User: The target is a DUF2188 domain-containing protein from Leifsonia: MARLIYGKLVELTDQAVRYRFAENQDEQWDGTLVIPRADPEAWYVDGAEERSSSAAAIVAKARRAFDRTGEWPEGVAFQS

The starting antibody Fv is: VH: EVQLVESGGGLIQPGGSLRLSCAASGLTISDKMMSWVRQAPGKGLEWVSVIRGDGDTYYADSVKGRFTISRDNSKNTLYLQMNSLRAEDTAVYYCARQNNMFNSWGQGTLVTVSS VL: DIQMTQSPSSLSASVGDRVTITCQASQDIIDDLNWYQQKPGKAPKLLIYDASFLQTGVPSRFSGSGSGTDFTFTISSLQPEDIATYYCQQQYQVELTFGQGTRLEIK

A model of the two together, with the target as the first chain:
Amino acid sequence: MARLIYGKLVELTDQAVRYRFAENQDEQWDGTLVIPRADPEAWYVDGAEERSSSAAAIVAKARRAFDRTGEWPEGVAFQS
Amino acid sequence: EVQLVESGGGLIQPGGSLRLSCAASGLTISDKMMSWVRQAPGKGLEWVSVIRGDGDTYYADSVKGRFTISRDNSKNTLYLQMNSLRAEDTAVYYCARQNNMFNSWGQGTLVTVSS
Amino acid sequence: DIQMTQSPSSLSASVGDRVTITCQASQDIIDDLNWYQQKPGKAPKLLIYDASFLQTGVPSRFSGSGSGTDFTFTISSLQPEDIATYYCQQQYQVELTFGQGTRLEIK
Repeated sequence: MARLIYGKLVELTDQAVRYRFAENQDEQWDGTLVIPRADPEAWYVDGAEERSSSAAAIVAKARRAFDRTGEWPEGVAFQS
Repeated sequence: EVQLVESGGGLIQPGGSLRLSCAASGLTISDKMMSWVRQAPGKGLEWVSVIRGDGDTYYADSVKGRFTISRDNSKNTLYLQMNSLRAEDTAVYYCARQNNMFNSWGQGTLVTVSS
Repeated sequence: DIQMTQSPSSLSASVGDRVTITCQASQDIIDDLNWYQQKPGKAPKLLIYDASFLQTGVPSRFSGSGSGTDFTFTISSLQPEDIATYYCQQQYQVELTFGQGTRLEIK
């Protein structure tokens, strides 16, 4: 079954990029992920000890878009 | 609402130069990836050039060394400087914002390169 | 540069028909594939982004699928206003190459 995963940029600072993310299109957010700009591999979900597969998909796609465009995308969508 | 308005097209002889402009509104282009795409009469779409959010520039092989993409952030305007024009450069030139779902195109400006 | 090969280059179909257009990338582009509709004298209009996501305001009869190198665009029930040329485009690399286009006509 296909899953829709959506990420929305909510904060961009010199230190970090933050996205709200959800596993569906109704914008009932499941959490906030944080990508440190100096070390994007160290990304995490705010207030959580574990990375979810939904957050990981959003991070991967956001980083790919940044590598291509030089800008962090305002929105990210992924379908598994 | 994002609006992109191209200007500067016209008729030019081979070997000539033109500068195209793309005035943007509803979008601040200074840190955004922006592109030029062209379409020769009766033909398909061909990407021409990209300027990344960080200012790095990329060109199609067919125009490399002759065309220069740039922007003036104070005027929120994208440019394409076209030098050493050839008949094969005849096309409608579109300015575009192409970033996933954020996708806007201008109306295009016609460049005709003919003796 | 990533080459995008569209098939067919043209097709003719009747109102109500299911129409399928394919696009093949010369390398794996994951899901970084867009579909555009272009009518004569107009700029292209984005229909599908990231292989399968419908752009706001696009009718649900349009859909896209695929990942990797093979992508499919479908119109489930062709309407008269769907006469246009359709293009795929990869956005995996900064060199934003297009397929050659598919001209769709109504019988």

Where do they meet?

Model: Structures and binding effects here are computed, not measured. Numbering is sequential along each chain.

Acidic light-chain residues meet the target's helical Lys61 and Arg64, while light Phe53 covers strand residues. The heavy chain reaches target Asp67 through Glu71.

User: In the first trial, does heavy p.Asn100Ser with light p.Asp32Tyr improve or worsen binding?

Model: It worsens predicted binding. Light Tyr32 rests against target Lys61, Arg64 and Arg68, but Arg64 loses its salt bridges to light positions 31 and 32, a plausible cause. Heavy Asn100 only grazes target Gly75, and serine makes no lasting contact.

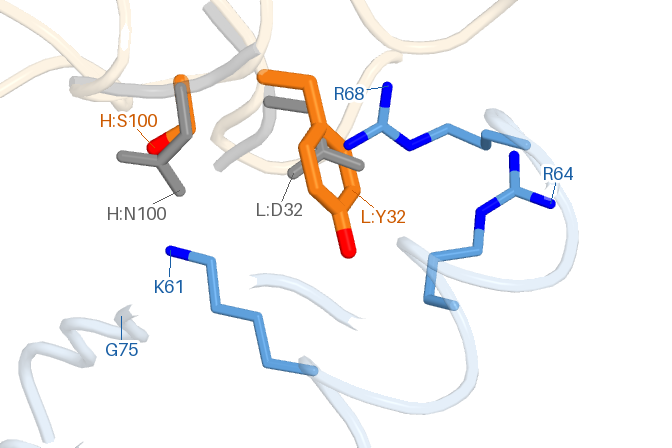
Light p.Asp32Tyr and heavy p.Asn100Ser, old side chains gray and new orange, with target Lys61, Arg64, Arg68 and Gly75 blue. Only one of the repeated predictions is pictured each time, with dashes for its possible hydrogen bonds; the description keeps to bonds found in a majority of the models.

User: Could light p.Asp50Arg, p.Ser52Thr, p.Gln91Asp and p.Tyr92Glu give a tighter hold?

Model: No, a far looser predicted hold, with no reliable placement. Arginine replaces the salt-bridge partner of target Lys61 and may repel it, though any of these mutations could contribute.

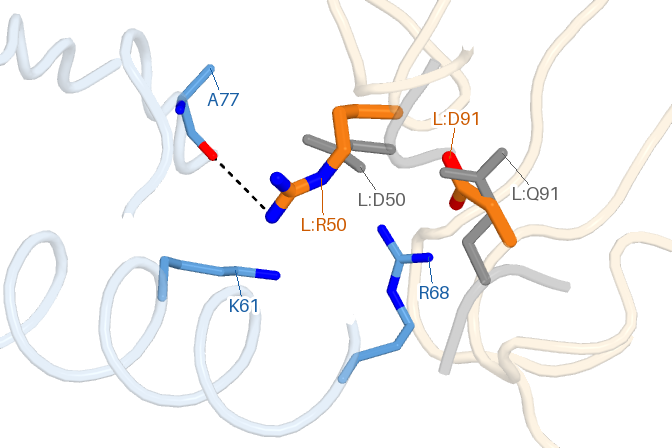
Light p.Asp50Arg and p.Gln91Asp with target Lys61, Arg68 and Ala77.

User: Are heavy p.Lys32Phe and p.Arg52Glu with light p.Asp32Ala and p.Tyr92Leu likely to make it stickier?

Model: No, it is predicted to be far less sticky, and its position is uncertain. Removing heavy Arg52's hydrogen bonds to the target backbone at Asp67 and Arg68 may matter, as may removing light Asp32's charge.

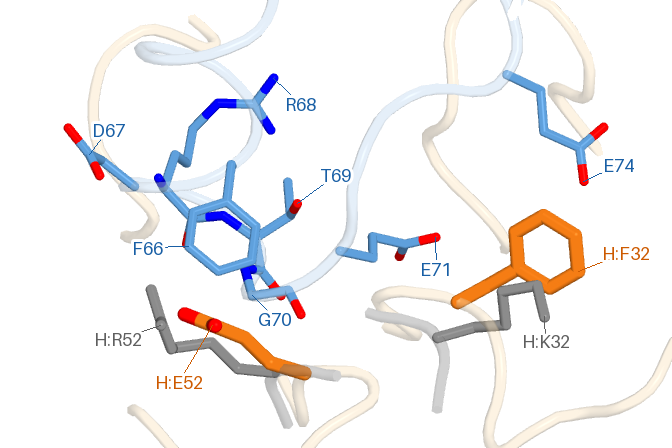
Heavy p.Arg52Glu and p.Lys32Phe overlaid on the earlier pose, with target Phe66 through Glu71 and Glu74.

User: Tell me if light p.Phe53Lys compromises binding.

Model: Yes, predicted binding suffers severely. This CDR-L2 phenylalanine lies against target Leu4, Ala77, Phe78 and Gln79, whereas lysine finds no stable contact. A charge probably suits this largely nonpolar patch poorly.

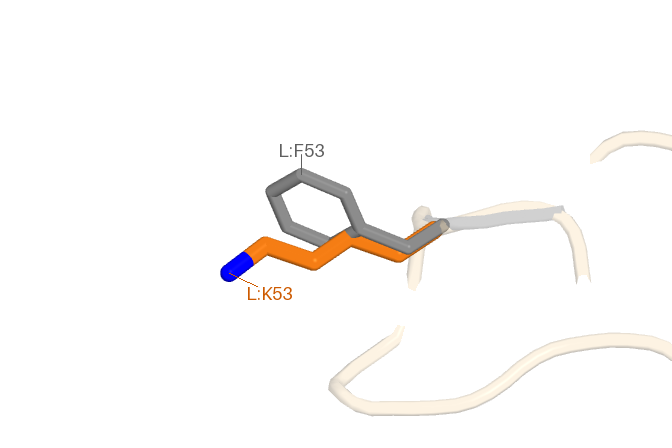
Light p.Phe53Lys, with the old binder overlaid on the new pose.

User: Pick the word for light p.Phe53Ile: stronger or weaker?

Model: Stronger, as modelled, making this the best design so far. Isoleucine keeps the same partners, and its smaller hydrophobic side chain may let others settle: heavy Met101 gains target Val76, heavy Phe102 gains Gly75, and light Tyr49 gains Ala77. Light Tyr92 loses its packing against target Arg64.

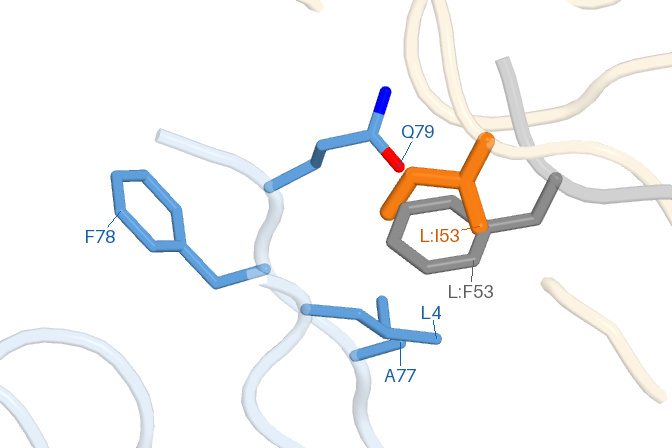
Light p.Phe53Ile with target Leu4, Ala77, Phe78 and Gln79.

User: Does light p.Ile30Gly improve or worsen that design?

Model: It worsens predicted binding. Glycine gives up this CDR-L1 residue's packing against target Arg64. Light Asp31's bridge to Arg64 and light Ser52's backbone hydrogen bond to target Gln79 also disappear, perhaps because the loop becomes more flexible.

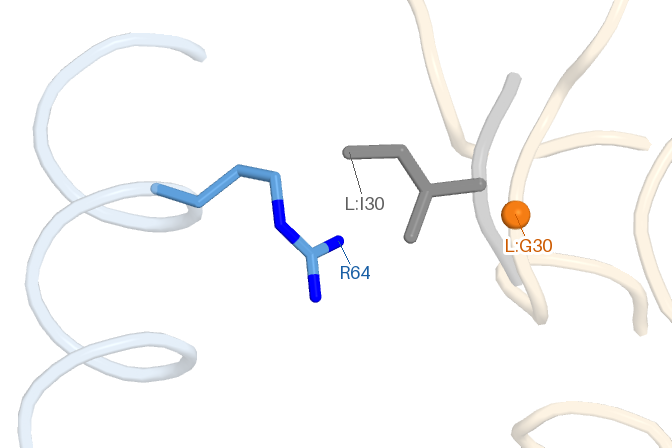
Light p.Ile30Gly with target Arg64.

User: Could heavy p.Phe102Asp with light p.Ile30Asp, p.Asp32Glu and p.Val94Gln tighten the hold?

Model: Yes, the predicted hold is tighter, and all four carry forward. The longer light Glu32 bridges target Arg68 as well as Arg64, and light Gln94 hydrogen-bonds to Arg68's backbone. These gains may outweigh reduced packing at heavy 102 and light 30 and 53. The contacts lost in the previous trial go here too, so they appear dispensable.

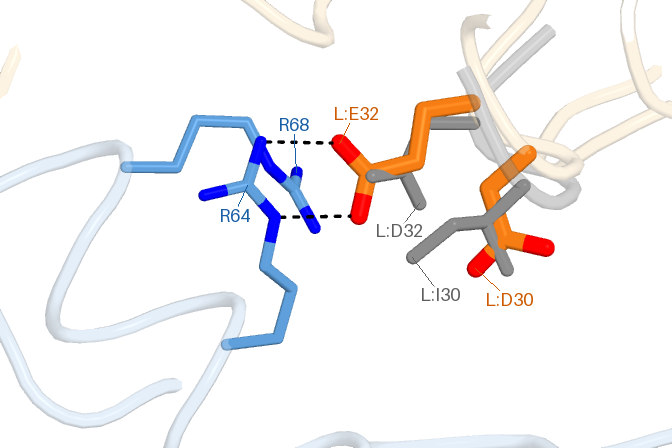
Light p.Asp32Glu and p.Ile30Asp with target Arg64 and Arg68.

User: Is light p.Gln93Glu likely to make it stickier?

Model: No, expected binding is about unchanged, so it is not kept. Neither residue at this CDR-L3 position steadily engages the target.

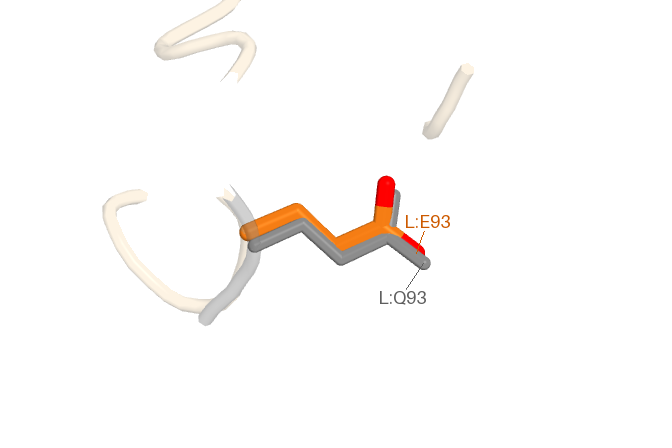
Light p.Gln93Glu in close-up.

User: Tell me if light p.Asp31Tyr compromises binding.

Model: No, predicted binding is intact, though the mutation is not adopted. Packing replaces the salt bridge to target Lys61, and light Ser52 regains its backbone bond to target Gln79, apparently an even trade.

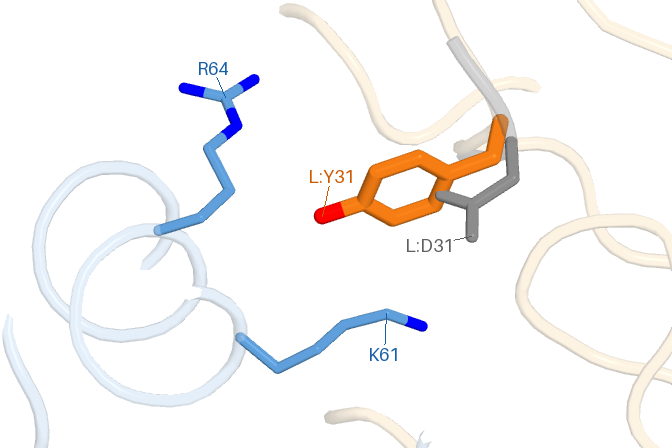
Light p.Asp31Tyr with target Lys61 and Arg64.

User: Heavy p.Asp31Gly with light p.Glu32Ser: stronger or weaker?

Model: Weaker, by prediction. Short, neutral serine loses the bridges to target Arg64 and Arg68. That seems the likelier cause, since heavy 31 only brushes the target either way.

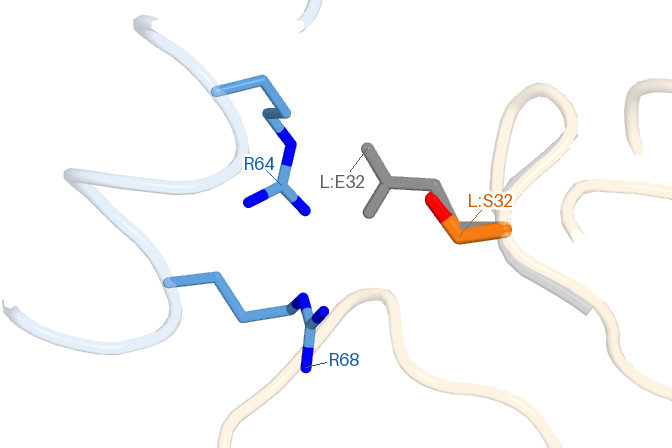
Light p.Glu32Ser with target Arg64 and Arg68.

User: Does heavy p.Asp31Asn with light p.Gln91Ile improve or worsen binding?

Model: Neither; the prediction looks neutral, and the best design so far stands. Heavy 31 still skims target Glu71, while light 91's packing against target Arg68 fades at little apparent cost.

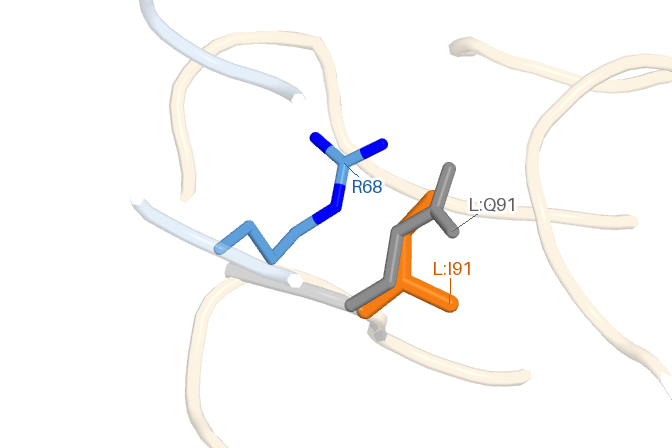
Light p.Gln91Ile with target Arg68.

User: Could heavy p.Lys32Asn with light p.Asp50Glu, p.Gln91Ala and p.Gln94Lys tighten the hold?

Model: No, the computed hold is far looser, without a dependable pose to explain it. The replaced residues contact target Glu71, Lys61 and Arg68. A lysine near Arg68 might be repelled, but no mutation is isolated.

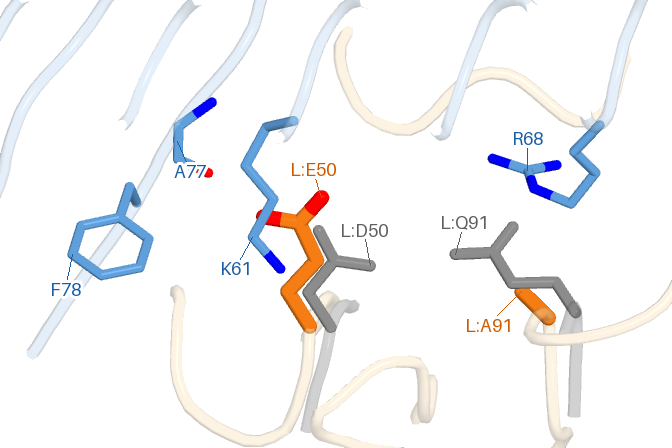
Light p.Asp50Glu and p.Gln91Ala with target Lys61, Arg68, Ala77 and Phe78.

User: Are light p.Asp50Ile and p.Ile53Leu likely to make it stickier?

Model: No, much less sticky, as modelled. Light 50 trades its bridge to target Lys61 for packing against Ala77, while light 53 gains target Leu4 but leaves Phe78 and Gln79. Either change could hurt. New links from light Asp30 to target Lys61 and heavy Asn100 to target Gly75 do not compensate.

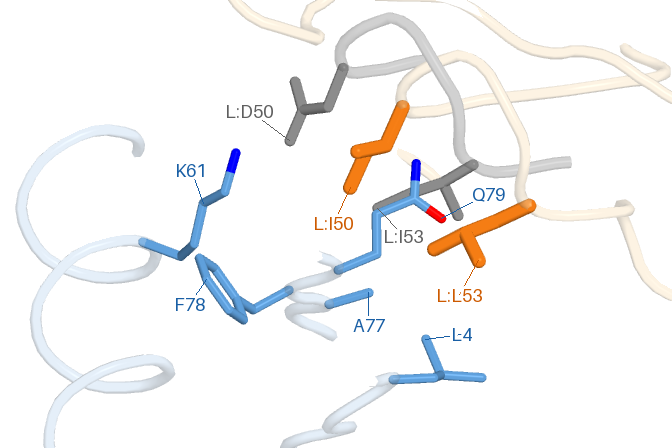
Light p.Ile53Leu and p.Asp50Ile with target Leu4, Lys61 and Ala77 through Gln79.

User: Tell me if heavy p.Gln98Met with light p.Tyr49Phe compromises binding.

Model: It doesn't; predicted binding strengthens, and both are kept. Light 49, in the framework, sheds its hydroxyl and still meets target Ala77, perhaps suiting that nonpolar spot better. Light Ser52 regains its backbone bond to target Gln79. Heavy 98 has no persistent target contact either way, leaving its contribution unclear.

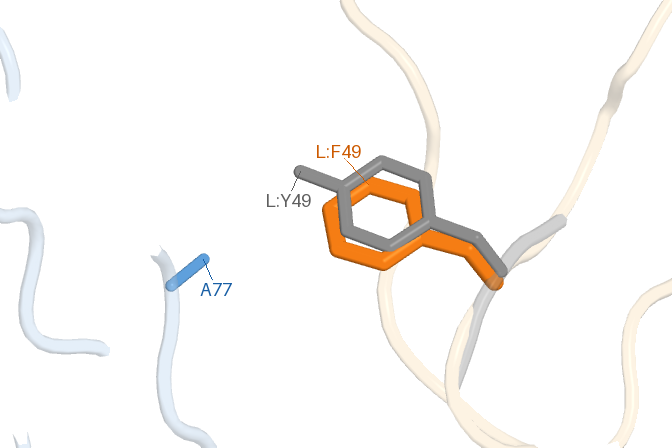
Light p.Tyr49Phe with target Ala77.

User: Heavy p.Gly53Tyr and p.Asp54Gly with light p.Ser52Tyr and p.Tyr92Arg: stronger or weaker?

Model: Far weaker in the prediction, with no trustworthy placement. Bulky tyrosines may disrupt hydrogen bonds from heavy Gly53 to target Thr69 and light Ser52 to target Gln79, while the new arginine may repel target Arg64.

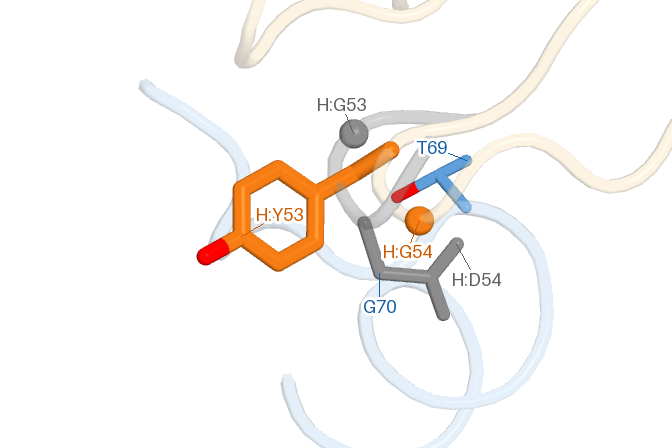
Heavy p.Gly53Tyr and p.Asp54Gly with target Thr69 and Gly70.

User: Which design is best overall?

Model: The one combining heavy p.Gln98Met and p.Phe102Asp with light p.Ile30Asp, p.Asp32Glu, p.Tyr49Phe, p.Phe53Ile and p.Val94Gln. It is predicted to bind far better than the start: VH: EVQLVESGGGLIQPGGSLRLSCAASGLTISDKMMSWVRQAPGKGLEWVSVIRGDGDTYYADSVKGRFTISRDNSKNTLYLQMNSLRAEDTAVYYCARMNNMDNSWGQGTLVTVSS VL: DIQMTQSPSSLSASVGDRVTITCQASQDIDDELNWYQQKPGKAPKLLIFDASILQTGVPSRFSGSGSGTDFTFTISSLQPEDIATYYCQQQYQQELTFGQGTRLEIK

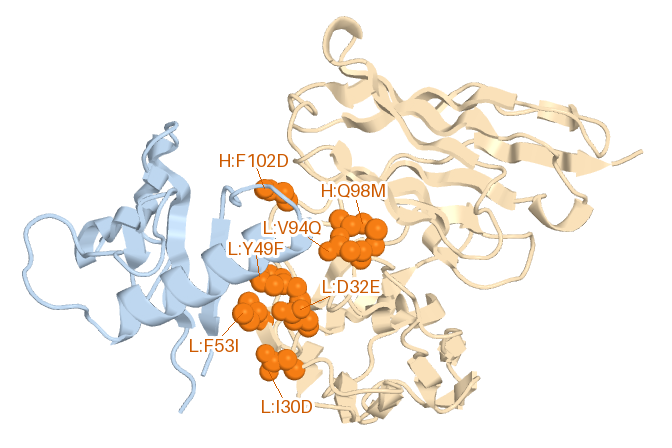
The final complex, target pale blue and binder pale orange, with changed side chains as orange spheres.

User: What does this target want from a binder?

Model: The predictions favor acids facing its basic helix: light Glu32 for target Arg64 and Arg68, and light Asp50 for Lys61, though neither position is varied alone. Against the target strand from Ala77 to Gln79, they favor hydrophobic light Ile53 and Phe49 beside a small, hydrogen-bonding Ser52, with heavy Met101 covering target Gly75 and Val76. Heavy Arg52, heavy Gly53 and light Gln94 bond to the target backbone from Asp67 to Thr69, and heavy Arg97 pairs with target Glu71.

They disfavor lysine at light 53 and glycine at light 30. Combined mutations also suggest avoiding neutral residues at light 32, replacement of light Asp50, added positive charge near the helix, and bulk at heavy 53 or light 52.